# A nanobody against a BolA family protein

A phenylalanine sits where a helix gives way to a loop, offering an aromatic ring amid mostly polar neighbors. It marks the site on the target, a BolA family transcriptional regulator from Alphaproteobacteria, shown here as what may be a single domain. Every structure and binding effect described below is predicted by computation, not measured.

Target sequence: MNRKAKITNILNENLDLYRCYVSDVSESHKGHSGYVKGEETHFEVFIISNDFENKNRLERHKMVNNFLKNEFLGSLHSITYKLMTVSESKKN

Starting nanobody: QVQLQESGGGLVQAGGSLRLSCAASGNVSLILVSGWYRQAPGKEREFVAGINDEETDYADSVKGRFTISRDNAKNTVYLQMNSLKPEDTAVYYCAALTSTRAERYWGQGTQVTVSS

A model of the two together, with the target as the first chain:
């Protein structure tokens, strides 16, 4: 199972997901620190979930990073997060 | 807001042992994952070992020879390196990921040289 699929599964198991987008963006980081060809080292993760209600941005980061902590034990270098409630996702 | 300082590197004969230390300061209660990486001349930095509150993991090249551990009272992570080979010669870097960041903090590195 590739890392994109593992991340997606972990998020599904731990959050009530309204939407979840997991994108492997490793090739756009070629030549940067932590890049390893073929190892899915850099991700963007966009989550819409009401599990983020009453949590500020840092609290949401802590929550999701903790779910994914075993994925950071190796070559997964970074994840860029966008973490919103359903209400926040419907505002312009 | 996390600073990492490695120590314990040096020159050792093949088959020998070294223990590296990584002392953390600053917002250490936020550290979620710690690890060791290494970089030999002309090569990319590579993962060596990692530790979180539940698990450890190792690169295949060091399994059975290296052990990562931590002492939470001292905010220090260790790498015990046994049965050292000339191929282990590298600068070893400590790294830490806090629960609030998307990327790791890095130490300055410590040189390990394994001679035949």
């Amino acid at each position: 199972m590739n890392r994109k699929a593992k991340i997606t599964n972990i998020l599904n198991e731990n959050l009530d997901l309204y939407r979840c987008y997991v994108s492997d963006v490793s090739e756009s980081h070629k030549g940067h620190s932590g890049y390893v060809k073929g190892e899915e080292t850099h991700f963007e993760v966009f989550i819409i979930s009401n599990d983020f209600e009453n949590k500020n941005r840092l609290e949401r980061h802590k929550m999701v990073n903790n779910f994914l902590k075993n994925e950071f034990l190796g070559s997964l270098h970074s994840i860029t997060y966008k973490l919103m409630t359903v209400s926040e996702s419907k505002k312009n | 807001q996390v600073q990492l300082q490695e120590s314990g590197g040096g020159l050792v004969q093949a088959g020998g042992s070294l223990r590296l230390s990584c002392a953390a300061s600053g917002n250490v209660s936020l550290i979620l994952v710690s690890g060791w990486y290494r970089q030999a001349p002309g090569k990319e930095r590579e993962f060596v070992a990692g530790i979180n509150d539940e698990e450890t993991d190792y690169a295949d090249s060091v399994k059975g020879r290296f052990t990562i551990s931590r002492d939470n009272a001292k905010n220090t992570v260790y790498l015990q390196m046994n049965s050292l080979k000339p191929e282990d010669t590298a600068v070893y870097y400590c790294a830490a990921l806090t629960s609030t960041r998307a990327e790791r903090y890095w130490g300055q590195g410590t040189q390990v040289t394994v001679s035949s």

Residues are numbered sequentially along each chain, not by an antibody scheme. The site runs from a helix bearing N65, K69, N70 and that phenylalanine, F72, through a loop from L73 to H77 and into a strand carrying S78 and I79. Each step is compared with the parent sequence, the best design up to that point.

## Along the helix and its exit

What does L32P do in CDR1, where the binder's leucine rests against the target's N65 and K69? Predicted binding is sharply reduced, and the variant cannot be placed reliably on the target. Proline offers less nonpolar reach and constrains the backbone, and either could unsettle this loop.

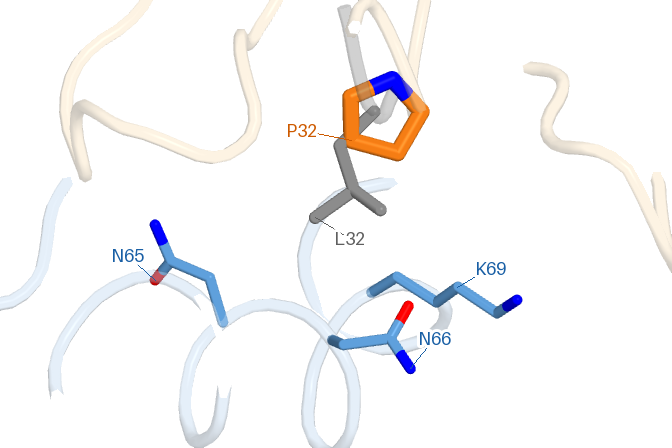
L32P near the target's N65, N66 and K69, with the old side chain in gray, the new one in orange and target residues in blue. These views use one predicted model apiece and draw its polar contacts as dashes; a bond that most other predictions lack is treated as absent in the text.

How does N52D fare, given that this CDR2 asparagine lies against the target's K69 and L73 and hydrogen-bonds to its N70? The result is greatly reduced predicted binding, with no dependable docking. Aspartate keeps the shape but cannot donate a side-chain hydrogen bond. It also adds charge beside the binder's acidic D53, E54 and E55, which may outweigh any attraction to K69.

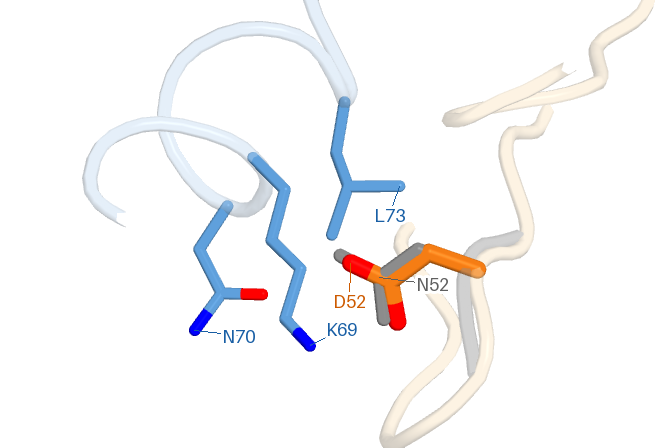
N52D, overlaid on the parent's pose, with the target's K69, N70 and L73.

What follows from E55N/L97P, which replaces a CDR2 glutamate hydrogen-bonded to the target's N70 and a CDR3 leucine lying against its F72? Predicted binding is reduced, and the binder's position becomes uncertain. Shortening a polar side chain and stiffening CDR3 could each contribute, but this step cannot separate them.

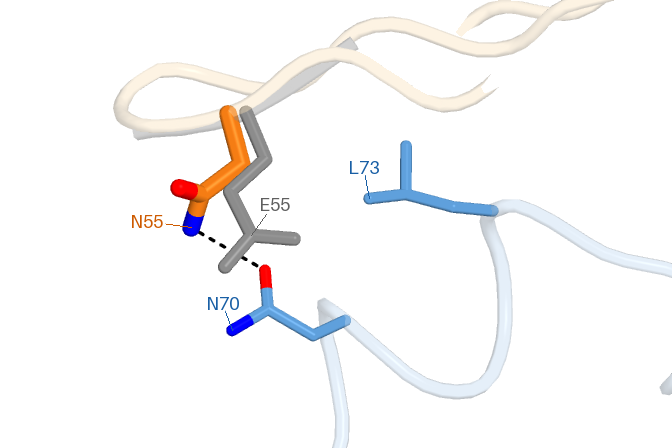
E55N with the target's N70 and L73.

What happens with D57V, at a CDR2 aspartate that leans on the target's L73? Predicted binding is essentially unchanged, so the parent sequence stays. Valine still meets L73, and the binder's E55 gains contact with N70 and L73 while its N52 slips off K69. Giving the target's leucine a nonpolar neighbor here apparently adds little.

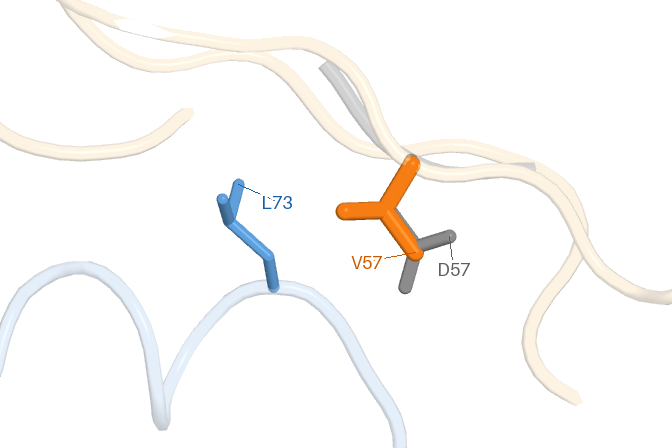
D57V beside the target's L73.

How does I51G play out, when this CDR2 isoleucine only grazes the target's L73? Predicted binding is reduced by a wide margin, and no trustworthy complex emerges. So faint a contact hardly explains the loss. Position 51 usually faces into a nanobody's core, so glycine may remove the support beneath CDR2.

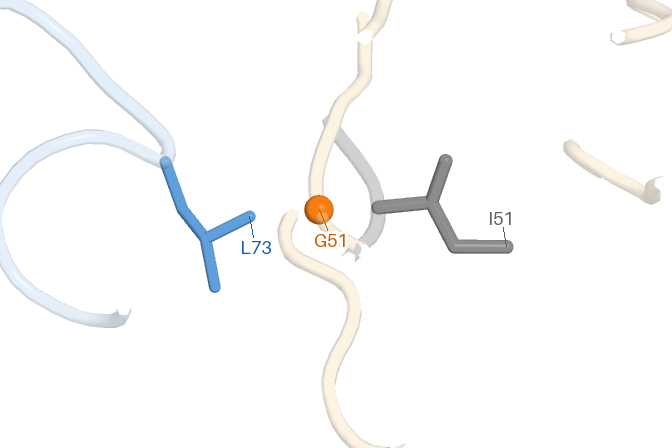
I51G, overlaid on the parent's pose, near the target's L73.

## Around the target's F72 and the loop beyond it

What comes of V33A/R104Y? The CDR1 valine nestles against the target's K69, F72 and L73, and the CDR3 arginine hydrogen-bonds to the backbone of its F72, L76 and H77. Together the substitutions leave predicted binding heavily reduced and the docking unresolved. Alanine fills less space and tyrosine cannot reproduce arginine's spread of hydrogen-bond donors, so either could be responsible.

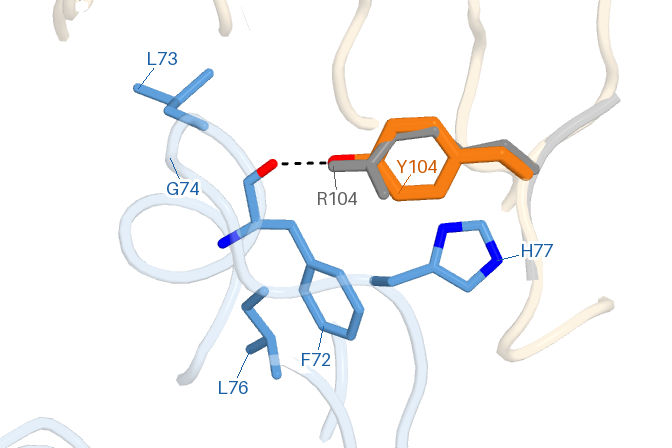
R104Y with the target's F72, L73, G74, L76 and H77.

What does D57R make of the aspartate's contact with the target's L73? Predicted binding is improved, and this variant becomes the parent sequence. Arginine keeps that contact and hydrogen-bonds to the backbone of the target's N70. The binder's E54 also bonds to N70 and its E55 meets L73, though its N52 loses touch with K69. Since valine made no difference, the gain probably comes from arginine's reach and positive, hydrogen-bonding tip more than from removing the acid.

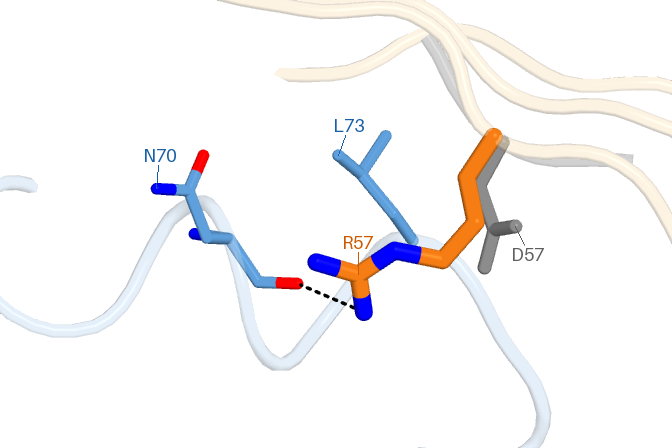
D57R with the target's N70 and L73.

What is the effect of L97P alone, at the leucine next to the target's F72? Predicted binding is reduced. Proline still touches F72, but the binder's R101 loses its backbone hydrogen bond to the target's N65, and its R104 trades the backbone of H77 for that of G74. These shifts suggest that residue 97 helps position the rest of CDR3.

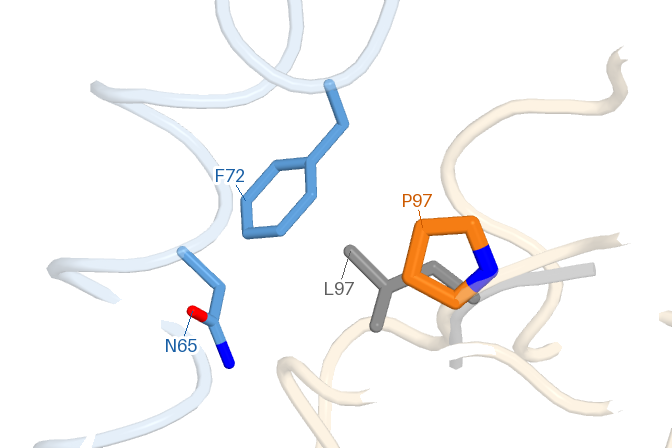
L97P with the target's N65 and F72.

And V33A alone, at the valine that meets the target's K69, F72 and L73? Predicted binding is strongly reduced. Alanine just brushes L73, and a new bond from the binder's R104 to the target's G74 backbone does not compensate. Valine's methyl groups probably fill a nonpolar gap that alanine leaves open. This substitution could account for the earlier V33A/R104Y result, leaving tyrosine's effect unknown.

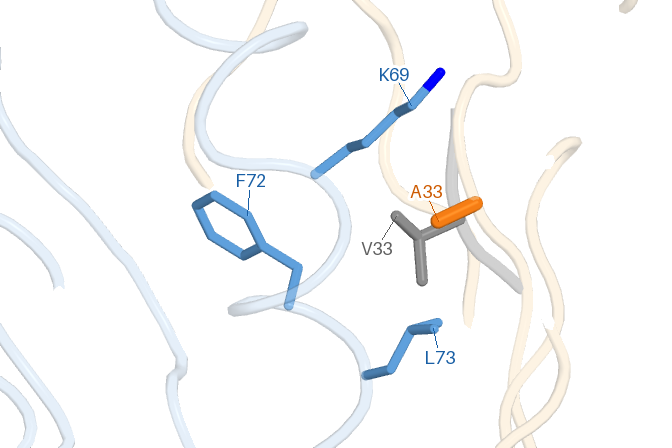
V33A with the target's K69, F72 and L73.

Where does R104G lead, given the arginine's bonds to the backbone of the target's F72, L76 and H77? It leads to severely reduced predicted binding, with no convincing placement of the binder. Exposed backbone carbonyls at a helix end suit a positive hydrogen-bond donor, and glycine has no side chain to offer them. Added flexibility in CDR3 may also count.

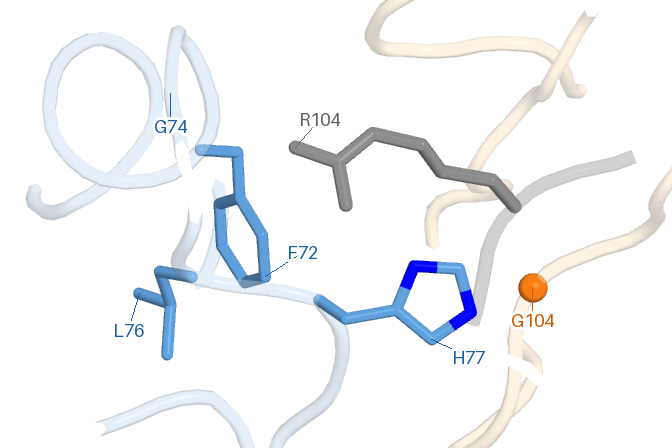
R104G with the target's F72, G74, L76 and H77.

## The helix face and the neighboring strand

What does L30D change, at a CDR1 leucine that only skims the target's K62? Predicted binding remains about the same, and the substitution is not kept. The aspartate makes no lasting contact with the target. The position seems peripheral, and an acid near a lysine does not guarantee a salt bridge.

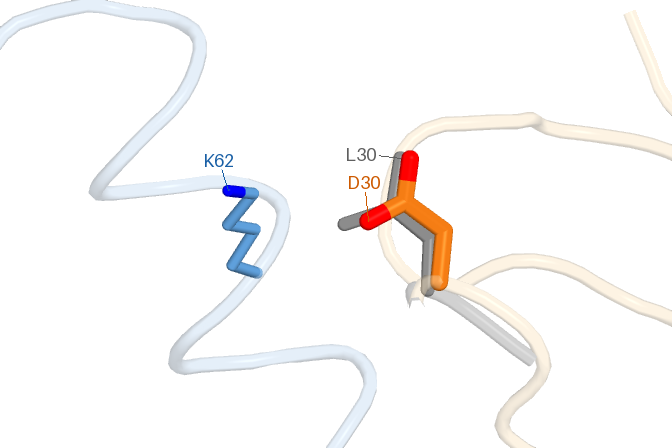
L30D near the target's K62.

How does A102S fare in CDR3, where the alanine's backbone hydrogen-bonds to that of the target's I79? With serine, predicted binding is improved, and A102S joins D57R in the parent sequence. The backbone pairing survives, and the hydroxyl adds its own bond to the I79 backbone. The binder's R104 also gains the target's G74 backbone, while its W106 leaves H77. Serine is probably small enough to preserve the pairing while reinforcing the hold on the strand.

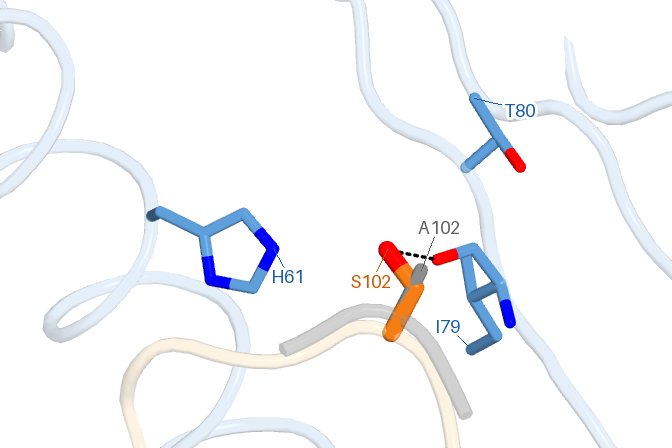
A102S with the target's H61, I79 and T80.

What about L97I, which swaps the leucine against the target's F72 for its isomer? Here predicted binding is reduced. Isoleucine still meets F72, and the binder's S102 now does too, but its L32 loses contact with the target's N66 and its E54 loses the bond to N70. With size and greasiness matched, the likely cause is shape, since isoleucine branches closer to the backbone.

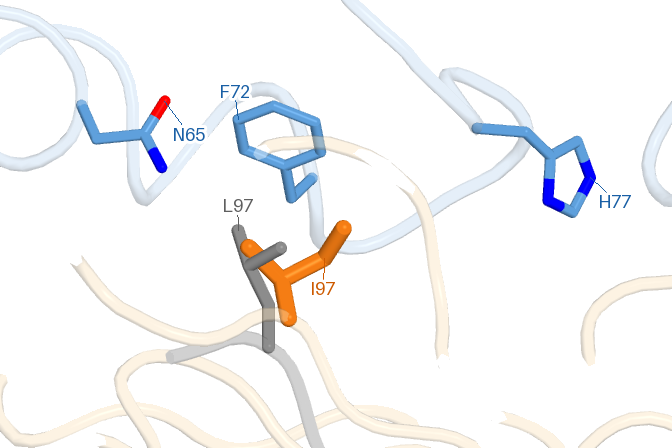
L97I with the target's N65, F72 and H77.

What results from L32E/E103Q? In the parent sequence, the leucine lies against the target's N65, N66 and K69, and the CDR3 glutamate hydrogen-bonds to its H77. Predicted binding is greatly reduced. E32 finds no stable partner, and Q103 only brushes H77 and S78. The binder's V33 also loses K69 and L73, and its T98 loses a backbone bond to N65, although its W106 regains H77. The pattern suggests CDR1 pulling away from the helix, but neither substitution is tested alone.

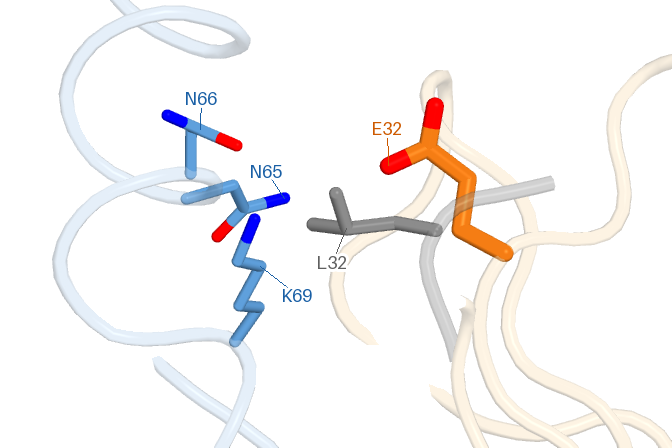
L32E with the target's N65, N66 and K69.

## CDR3 and its surroundings

What happens when L97D puts an acid in place of the leucine beside the target's F72? Predicted binding is drastically reduced, and the complex has no reliable arrangement. Aspartate branches at the same carbon as leucine, but its charge is probably costly to bury against an aromatic face.

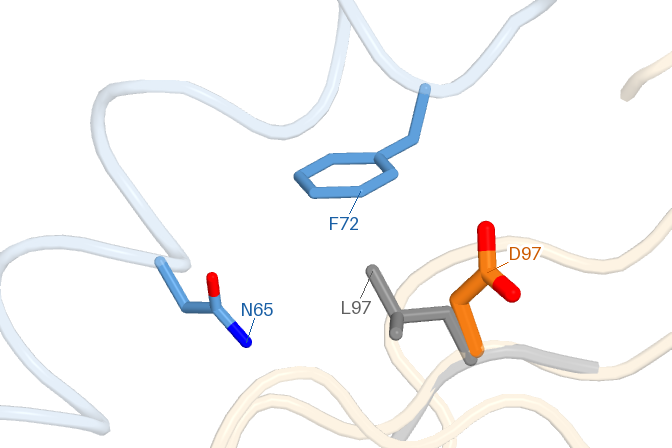
L97D, overlaid on the parent's pose, with the target's N65 and F72.

How does I51F/T98S turn out, when the isoleucine has only a glancing contact with the target's L73 and the threonine's backbone hydrogen-bonds to its N65? Predicted binding is improved, and both substitutions enter the parent sequence. F51 still only grazes L73, and S98 makes just faint contact with N65. The binder's R57 gains a bond to the L73 backbone, while its E54 loses the one to N70. These contacts do not clearly explain the gain. Better support under CDR2 is one possibility, but neither substitution can be credited separately.

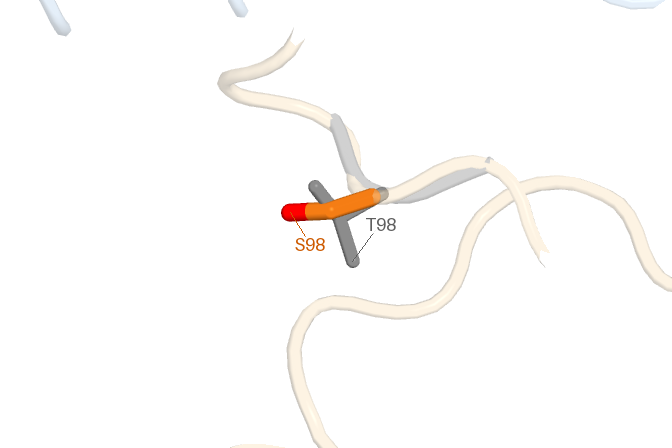
T98S, with no target residue close enough to be drawn.

What does E103T do to a glutamate that hydrogen-bonds to the target's H77? It leaves predicted binding practically unchanged, and the parent sequence keeps E103. Threonine rests against the target's S78 instead. The H77 bond therefore looks replaceable, which hints, without proof, that L32E was the costlier half of L32E/E103Q.

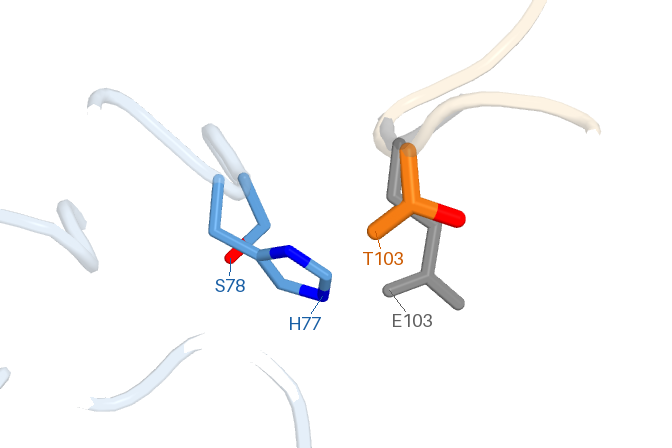
E103T with the target's H77 and S78.

How does L97V compare with the leucine that lies against the target's F72? Predicted binding is reduced steeply. Valine still reaches F72 and the binder's S98 gains a backbone bond to the target's N65, but its R101 loses one to H61. Valine branches early like isoleucine and is smaller, so it probably fills the space less well. Touching F72 is evidently not enough.

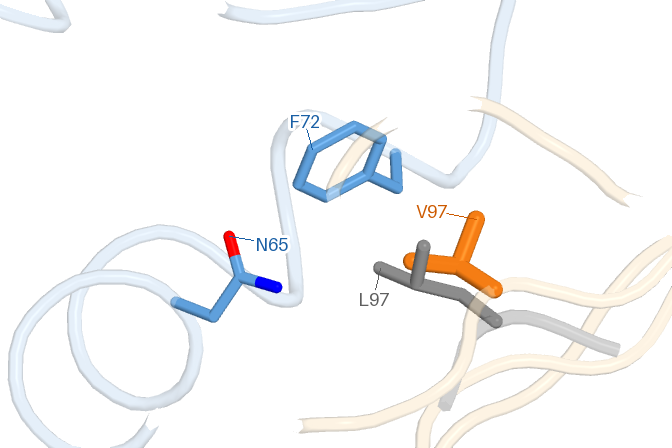
L97V with the target's N65 and F72.

What is the outcome of L97S/S102G, which replaces the leucine at the target's F72 and the serine bonded to its I79 through both backbone and hydroxyl? Predicted binding is very much reduced, and the binder's placement is left in doubt. Serine at 97 gives up nonpolar bulk, while glycine at 102 loses the hydroxyl and may loosen the loop. Both are plausible costs, and their shares are unknown.

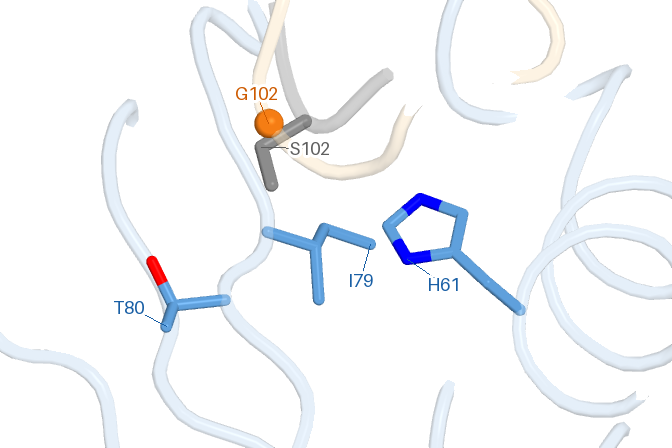
S102G, overlaid on the parent's pose, with the target's H61, I79 and T80.

## The whole interface

The best design carries I51F/D57R/T98S/A102S. Its predicted binding is greatly improved over the start, and its interface is modelled with confidence.

Final nanobody: QVQLQESGGGLVQAGGSLRLSCAASGNVSLILVSGWYRQAPGKEREFVAGFNDEETRYADSVKGRFTISRDNAKNTVYLQMNSLKPEDTAVYYCAALSSTRSERYWGQGTQVTVSS

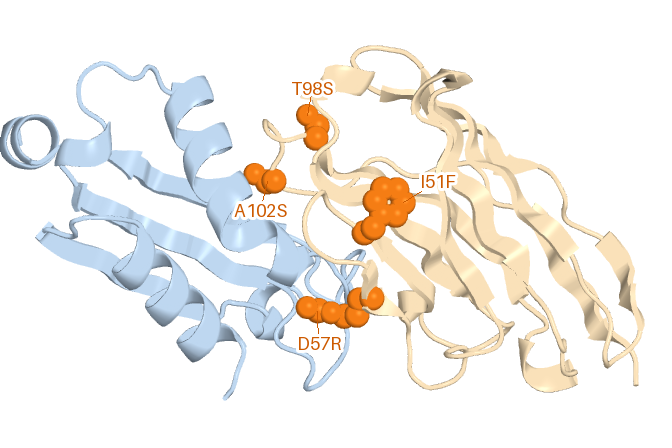
The final complex, with the target in pale blue, the binder in pale orange and the side chains that differ from the start as orange spheres.

What does this target want from a binder? The predictions favor closely fitted nonpolar side chains around its K69, F72 and L73, supplied by the binder's L32, V33 and L97. Position 97 is especially selective, with even isoleucine and valine falling short of leucine.

Around that patch, the predictions favor hydrogen-bond donors that reach the target's backbone: R104 at the helix end and following loop, R57 near N70 and L73, and S102 at the strand residue I79. They also favor a neutral asparagine over aspartate at binder position 52, facing the target's N70, and a bulky nonpolar residue at 51. The binder's D53 and E54 form salt bridges with the target's K69, and its framework Y37 and F47 meet the loop around G74, though none of these is varied.

Binder positions 30 and 103 appear more forgiving. The changes to avoid, by these predictions, are proline at 32 or 97, an acid at 52 or 97 and probably at 32, and trimming the side chains at 33, 51, 97 or 104.